Client: The target is an Immunity protein 35 domain-containing protein from Streptosporangiales: MDIKHARTLAERYLTENSPPSRPTALFEDDLVEDHGWCFVFPWNTARYVETRNMADIIGPGFGPIVVVKKSGETWMMSGFPPPEQQLSAYAASHGISDEGGA

The starting nanobody, numbered sequentially along its chain, is: QVQLQESGGGLVQAGGSLRLSCAASGRTSSISLYGWYRQAPGKEREFVATITNRGRTNYADSVKGRFTISRDNAKNTVYLQMNSLKPEDTAVYYCAAARALYIWLLLGNGGGGYYWGQGTQVTVSS

The two are predicted to dock like this:
């Protein structure tokens, strides 16, 4: 799937999993990471995405949103362990080879 | 693992211009976003400008039309061109860098999602 379709899935996931009282948003597509088998979408409060002021950040218990290219499975990383470890663990448990599909 | 060093600050008359530079070194290939923040005495550090690796920019409303962020990928250097300077622009200006996976994480150098420089003083006299 392409990044535009994946972004739609990520936005829906974010809306469905965010309290209405605290608007949230994805960052611009320039900041999306393509890991071959998935896209990774950074997000935070709509205010932080707009203002970029550090006082507007929420965390640490939340991580970026992953969209799996083949299945469309969408999930939010935890704030811990580091994002690279979370991606590697998912890939190993789902029989996904290294980045680049080899 | 990323080091940032600012330069180009100084004293300038109101209406004048300065260009700040931020030289990045270390493992810079993973950095997705560079930015400038500033902190005036007695105030919190505030956003000035950001630029992504693909050149998308964002500016604080207070600097739009006067400041321009840019980068030179060959030199691993980010610039802030500051025109039409006002006394309220007086602050310590900090270069910041972040990897996309960490941009939303906790504040702080090296551990919380952003790397920070030591800062460069800009003073605008009336």
């Amino acid at each position: 799937m392409d990044i535009k379709h994946a972004r739609t899935l990520a936005e829906r996931y974010l809306t469905e999993n965010s309290p209405p009282s605290r608007p949230t948003a994805l960052f611009e597509d320039d900041l999306v990471e393509d890991h071959g088998w998935c896209f990774v979408f950074p997000w935070n409060t709509a205010r932080y995405v707009e203002t970029r002021n550090m006082a507007d950040i929420i965390g640490p218990g939340f991580g970026p949103i992953v969209v799996v290219k083949k299945s469309g499975e969408t999930w939010m990383m935890s704030g811990f362990p580091p994002p690279e470890q979370q991606l590697s663990a998912y890939a190993a448990s789902h029989g996904i080879s290294d980045e680049g599909g080899a | 693992q990323v080091q940032l060093q600012e330069s180009g600050g100084g004293l300038v008359q109101a209406g004048g211009s300065l260009r700040l530079s931020c030289a990045a070194s270390g493992r810079t290939s993973s950095i997705s976003l560079y930015g400038w923040y500033r902190q005036a005495p007695g105030k919190e550090r505030e956003f000035v400008a950001t630029i992504t690796n693909r050149g998308r920019t964002n500016y604080a409303d207070s600097v739009k039309g006067r400041f321009t962020i840019s980068r030179d990928n060959a030199k691993n250097t980010v610039y802030l061109q500051m025109n039409s300077l006002k006394p309220e622009d007086t602050a310590v200006y900090y270069c910041a860098a972040a990897r996309a996976l960490y941009i939303w994480l906790l504040l702080g150098n090296g551990g919380g999602g952003y790397y920070w420089g030591q800062g460069t003083q800009v003073t605008v006299s009336s």

Consultant: All structures and outcomes here come from computation rather than experiment.

Client: Is Arg54Glu, in the binder's CDR2, bad news for binding?

Consultant: Yes, predicted binding suffers. Arg54 rests against the target's Asp30, and glutamate leaves no reliable pose. Two neighbouring acids probably repel, and the starting design remains the running best.

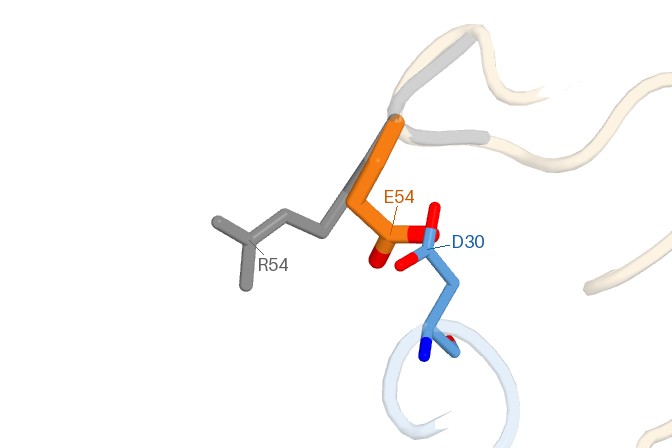
Arg54Glu is overlaid on the earlier pose near target Asp30, with the old side chain gray, the new orange and target residues blue. Dashes in these pictures mark polar contacts in a single prediction; the description keeps to bonds found in a majority of the models.

Client: How does Tyr102Lys + Trp104Phe + Leu106Tyr, in CDR3, affect affinity?

Consultant: Predicted affinity drops sharply. Tyr102 hydrogen-bonds to target Glu84, Trp104 lies against target residues including Pro60 and Phe62, and Leu106 has no steady partner. The variant cannot be placed confidently, and no single substitution can be blamed.

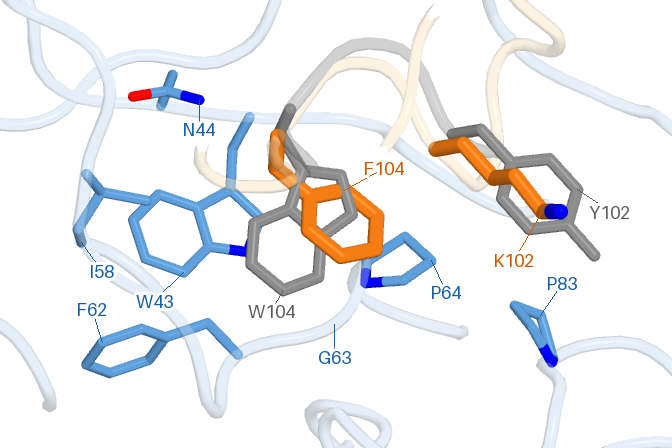
Trp104Phe and Tyr102Lys are shown with target Trp43, Phe62 and Pro83.

Client: Does Ser32Gly + Leu33Asp + Thr50Phe improve complementarity?

Consultant: No, modelled binding worsens greatly, with no dependable pose. In CDR1, Leu33 packs against target Leu31 while Ser32 grazes it; CDR2's Thr50 brushes target Arg52. A charge beside leucine or a crowding ring could be responsible.

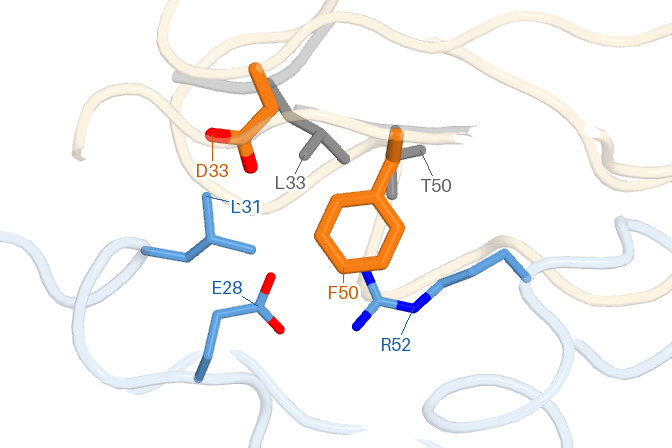
Leu33Asp and Thr50Phe are overlaid on the earlier pose beside target Glu28, Leu31 and Arg52.

Client: Does Trp104Gln loosen the binder's hold?

Consultant: No, the predicted hold becomes firmer, making this the running best. Glutamine gives up most of tryptophan's packing but keeps target Phe62, meets Trp43 and hydrogen-bonds to its backbone. A slim amide may suit that backbone better than a bulky ring. The binder's Ala100 and Leu101 also gain contact with target Pro42.

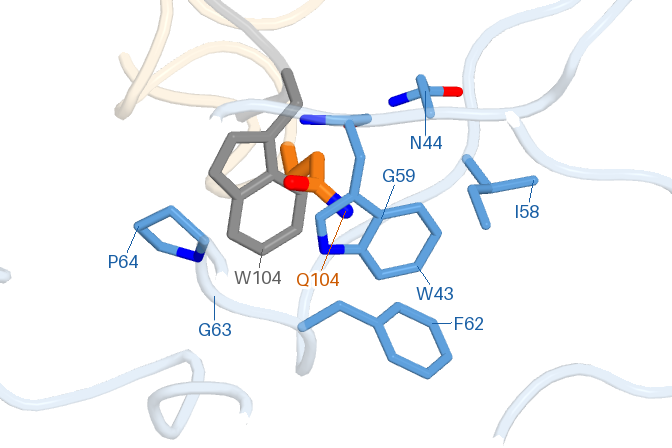
Trp104Gln is shown with target Trp43, Phe62 and Pro64.

Client: Imagine the running best with Asn58Tyr + Ala100Val + Leu101Phe. How would affinity compare?

Consultant: It is predicted to be much lower. CDR2's position 58 trades a hydrogen bond with target Glu28 for packing against Arg52. The enlarged CDR3 residues keep their partners and add target Phe27 and Pro83, so the contacts don't readily explain so large a loss.

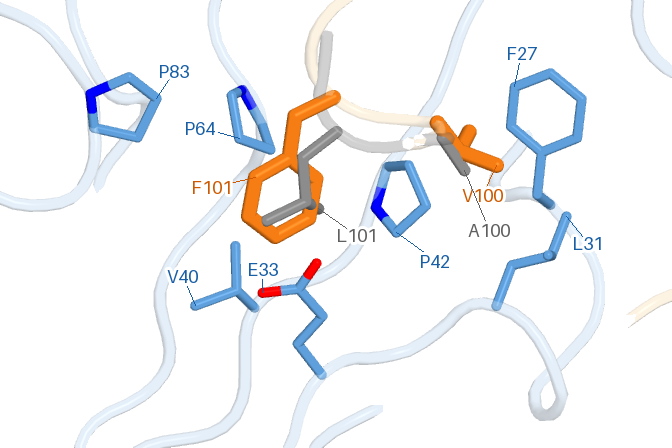
Leu101Phe and Ala100Val are shown with target Phe27, Pro42 and Pro83.

Client: If we introduce Leu33Val, should we expect improvement?

Consultant: No, expect a decline. Valine still meets target Leu31, but the binder's Arg99 loses its salt bridge to target Glu33, and Ala100 and Leu101 leave target Pro42. The shorter side chain may alter how CDR3 sits.

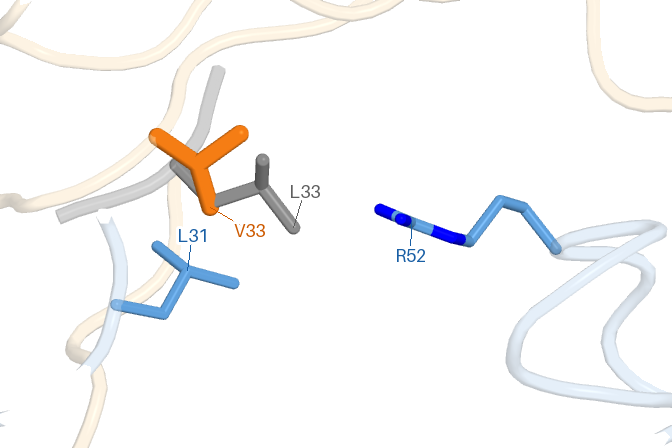
Leu33Val is shown with target Leu31 and Arg52.

Client: Is Ala100Tyr bad news?

Consultant: Yes, predicted binding suffers badly, and no convincing pose emerges. Alanine tucks against target Leu31 and Pro42, where a tyrosine ring probably cannot fit.

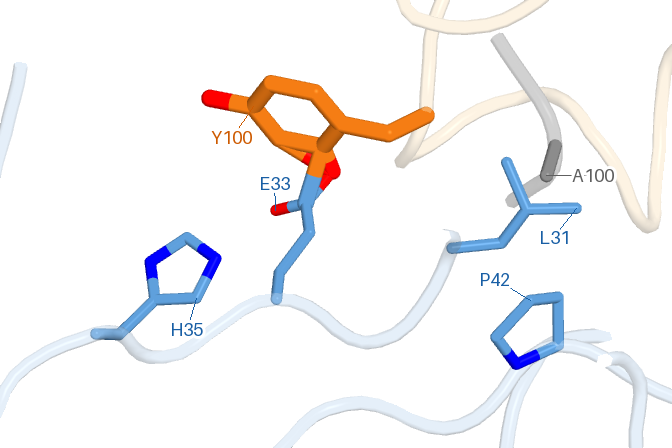
Ala100Tyr is shown with target Leu31, Glu33 and Pro42.

Client: Evaluate the effect of Arg56Ser on affinity.

Consultant: No discernible effect is predicted, so Arg56 stays. This CDR2 arginine lies along target Glu28 and Asp30. Serine loses Glu28 but hydrogen-bonds to Asp30, plausibly an even trade.

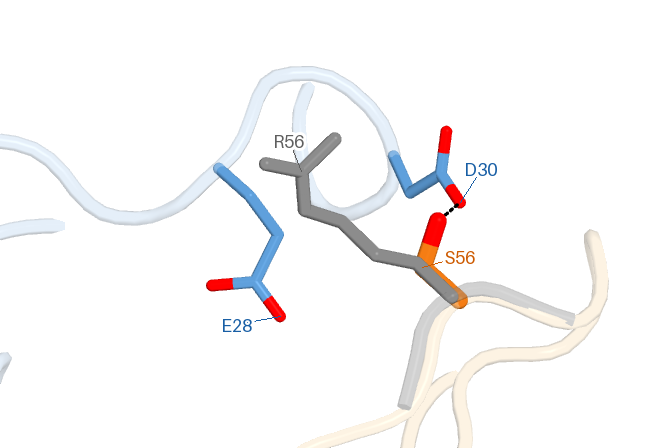
Arg56Ser is shown with target Glu28 and Asp30.

Client: Does Ile103Phe improve the fit?

Consultant: No, modelled binding is about the same, and isoleucine stays. This CDR3 side chain moves from target Tyr48 and Ile57 to Phe27, apparently exchanging one hydrophobic resting place for another.

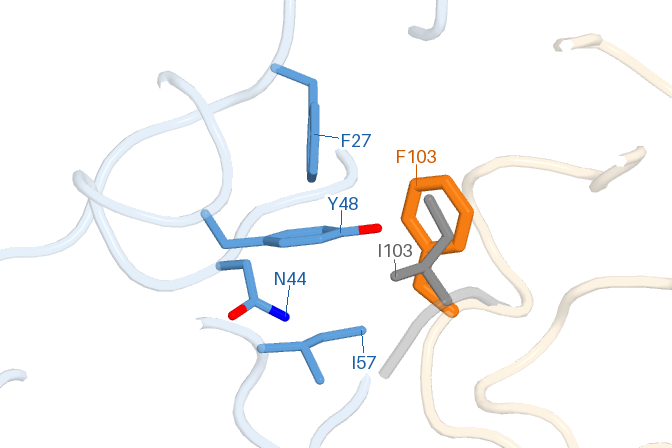
Ile103Phe is shown with target Phe27, Tyr48 and Ile57.

Client: Does Arg99Ser reduce the hold?

Consultant: Yes, the predicted hold is reduced. Arg99, in CDR3, forms salt bridges with target Glu33 and Glu84. Short, uncharged serine only skims Glu33, so the lost charge pairing is the likely cost.

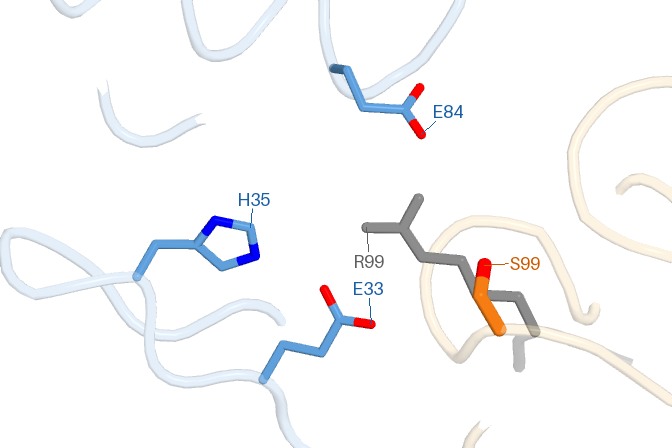
Arg99Ser is shown with target Glu33 and Glu84.

Client: Suppose the only difference from the running best is Asn58His. How does affinity compare?

Consultant: Computed affinity is higher, so His58 joins Gln104 in the running best. Asparagine hydrogen-bonds to target Glu28; histidine instead bonds to the backbone of Glu50 and lies against Glu50 and Arg52. A compact polar ring seems useful because it can do both jobs.

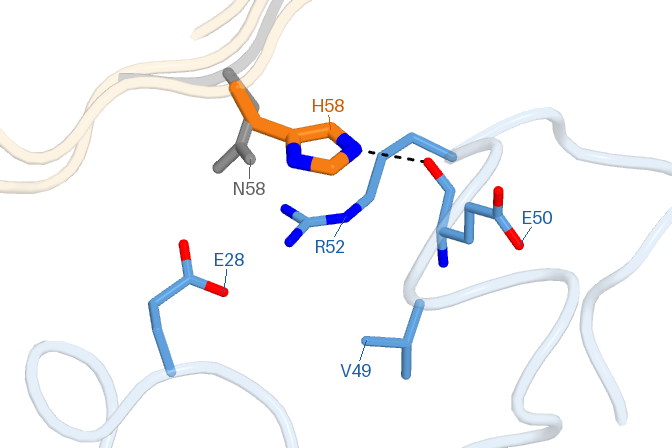
Asn58His is shown with target Glu28, Glu50 and Arg52.

Client: Should we expect Ala100Gly to improve the binder?

Consultant: No, expect weaker binding. Alanine's packing against target Leu31 and Pro42 gives way to glancing contacts, and the binder's Leu101 loses target Pro42 and Pro64. The methyl group may help seat this loop.

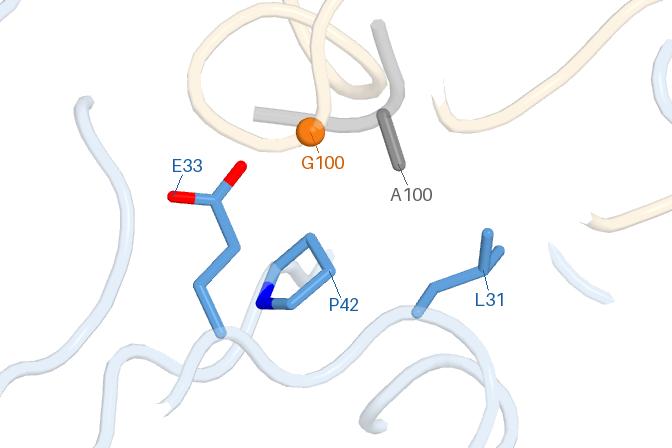
Ala100Gly is shown with target Leu31, Glu33 and Pro42.

Client: Is Arg99Ser + Leu106Phe + Gly111Ala bad for binding?

Consultant: Yes, predicted binding suffers. Position 106 meets target Pro60 either way, and 111, also in CDR3, has no steady partner before or after. The salt bridges to target Glu33 and Glu84 vanish, the likeliest cause given the earlier step with Arg99Ser alone.

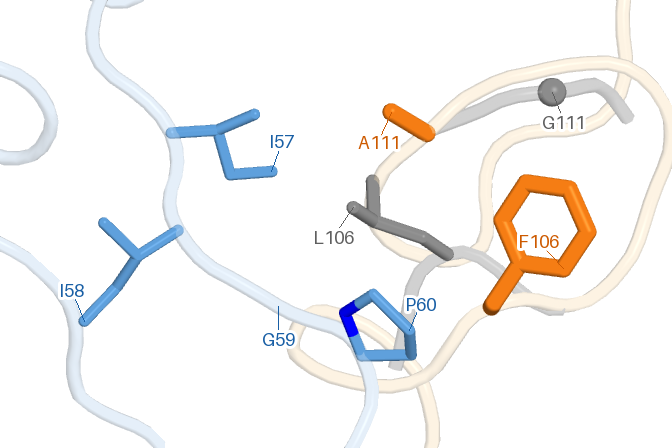
Leu106Phe and Gly111Ala are shown with target Ile57 through Pro60.

Client: What does His58Trp do to affinity?

Consultant: Predicted affinity falls steeply. Tryptophan still touches target Glu50 and Arg52 but loses the backbone hydrogen bond, and the binder's framework Phe47 parts from target Thr51. The larger ring may push neighbouring surfaces apart.

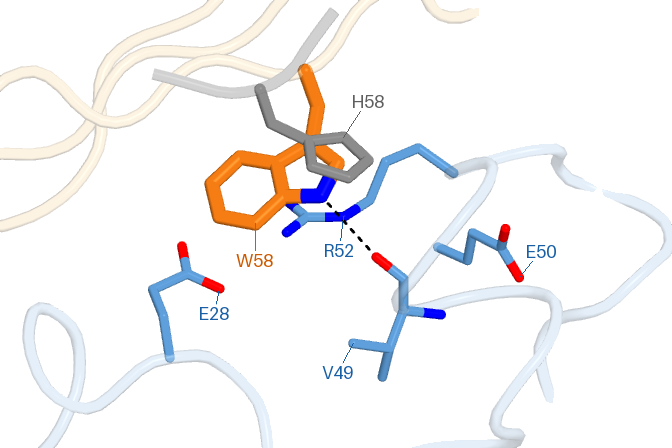
His58Trp is shown with target Glu50 and Arg52.

Client: Does His58Asn + Ile103Leu + Gln104Pro improve complementarity?

Consultant: No, modelled binding worsens. Asn58 returns to target Glu28, Leu103 shifts to target Phe27, and Pro104 leans on target Phe62 without glutamine's bond to Trp43. Removing two previously favourable residues probably matters, though this step cannot separate the effects.

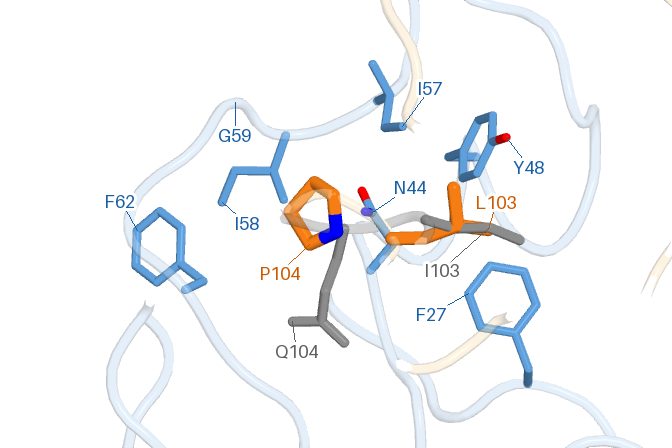
Gln104Pro and Ile103Leu are shown with target Phe27, Asn44 and Phe62.

Client: Does Ala100Gly + Ile103Leu + Leu105Asn weaken the hold?

Consultant: No, the predicted hold strengthens, and all three enter the running best. Position 103 leaves target Tyr48 and Ile57 for Phe27, and its backbone hydrogen-bonds to target Asn44. Gly100 only grazes target Leu31 and Pro42, while position 105 swaps packing against target Gly79 and Pro83 for faint contact with Asn44 and Gly79. Since Ala100Gly alone is unfavourable, the combination may let CDR3 settle differently, but no single substitution earns the credit.

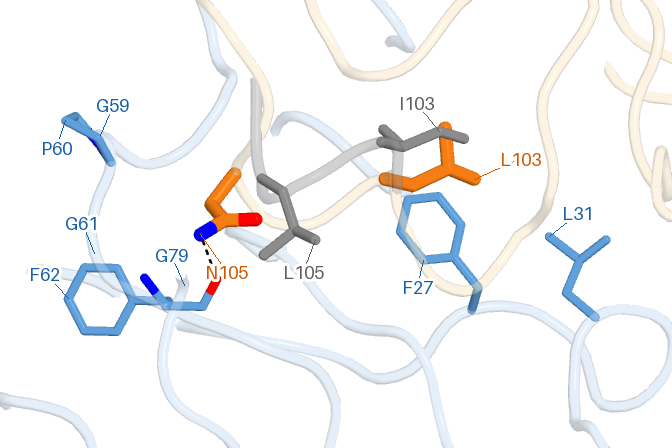
Ile103Leu and Leu105Asn are shown with target Phe27, Phe62 and Gly79.

Client: Picture the running best with His58Ile + Gln104Gly + Asn105Gly. How would its affinity compare?

Consultant: Expect it to be far lower. Ile58 only brushes target Arg52, where histidine packs. Gly104 keeps a backbone bond to target Asn44 but loses Trp43, Gly63 and Pro64. Although Gly105 gains a backbone bond with target Phe62, lost packing and a floppier loop may outweigh it.

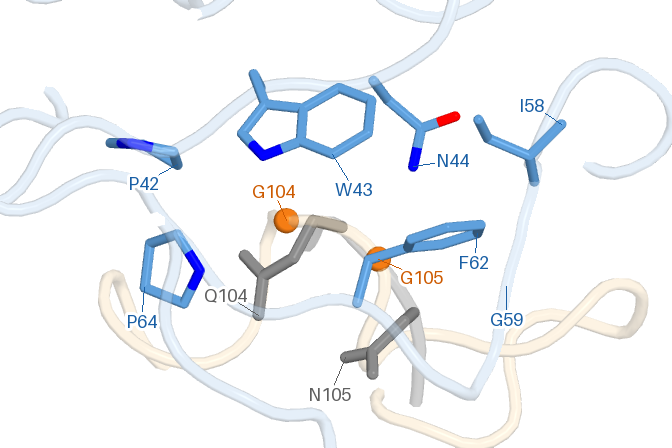
Gln104Gly and Asn105Gly are shown with target Trp43, Asn44, Phe62 and Pro64.

Client: Would introducing Arg56Ser + His58Asn + Asn105Leu improve the binder?

Consultant: No, expect a large decline. Ser56 replaces arginine's packing with a hydrogen bond to target Asp30, Asn58 scarcely reaches target Arg52, and Leu105 regains target Gly79 and Pro83. A looser CDR2 may contribute, but the size of the drop is unexplained.

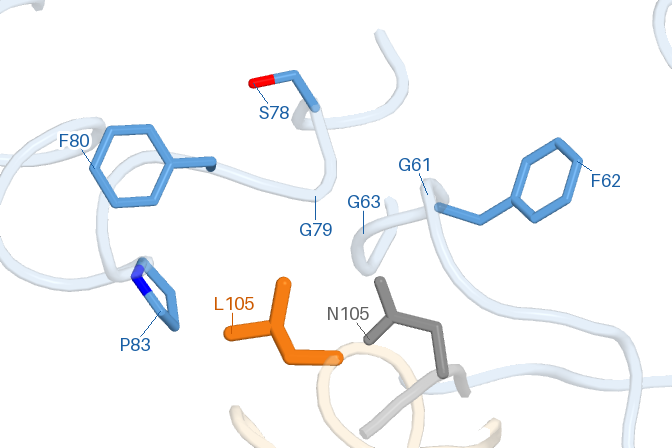
Asn105Leu is shown with target Gly79 and Pro83.

Client: Is Asn105Asp bad news for binding?

Consultant: Yes, computed binding suffers, so asparagine stays. Its light contacts with target Asn44 and Gly79 disappear, and the binder's Arg99 loses packing against target Glu84. A negative charge may be costly beside these uncharged target loops.

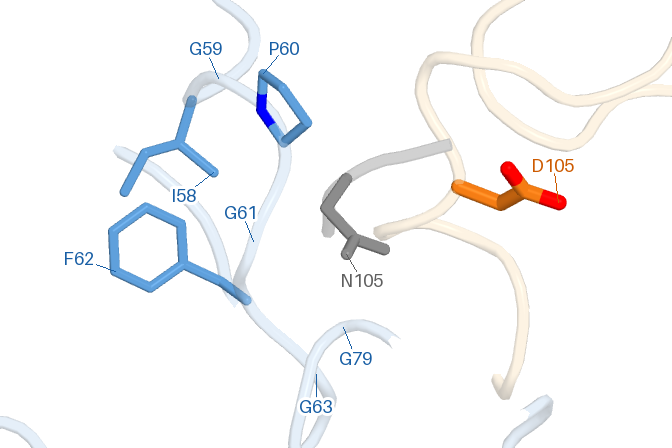
Asn105Asp is shown with target Pro60, Phe62 and Gly79.

Client: Which design is best overall?

Consultant: The one carrying Asn58His + Ala100Gly + Ile103Leu + Trp104Gln + Leu105Asn. It is predicted to bind far better than the start, with moderate confidence in its interface: QVQLQESGGGLVQAGGSLRLSCAASGRTSSISLYGWYRQAPGKEREFVATITNRGRTHYADSVKGRFTISRDNAKNTVYLQMNSLKPEDTAVYYCAAARGLYLQNLLGNGGGGYYWGQGTQVTVSS

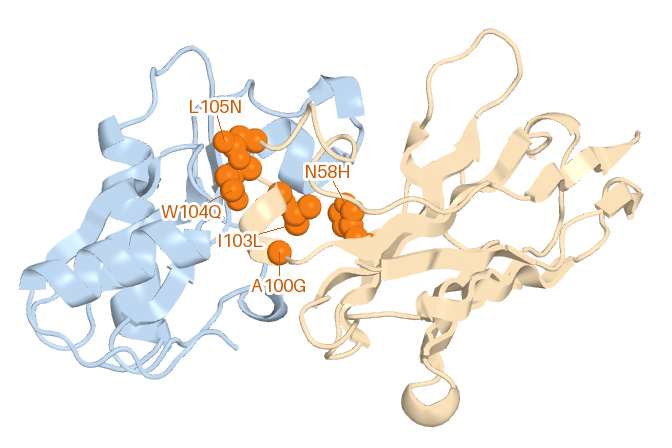
The final complex shows the target in pale blue, the binder in pale orange and the changed side chains as orange spheres.

Client: What does this target want from a binder?

Consultant: The predictions favor arginine at binder positions 54 and 99, facing the target's acidic Asp30, Glu33 and Glu84, and leucine at 33 against target Leu31. They prefer histidine at 58 beside target Arg52, and glutamine at 104 along target Trp43 and Asn44. Position 103 accepts several hydrophobic side chains, while 100 should stay small; glycine there is favoured only in combination with Leu103 and Asn105.

The binder's Leu101 and Tyr102 also carry the modelled interface, as do Thr52 and the framework aromatics Tyr37, Phe47 and Trp116, though no step isolates their contributions. The predictions argue against acids at 54 or 105, bulky rings at 58 or 100, shortening Leu33 and removing Arg99's charge.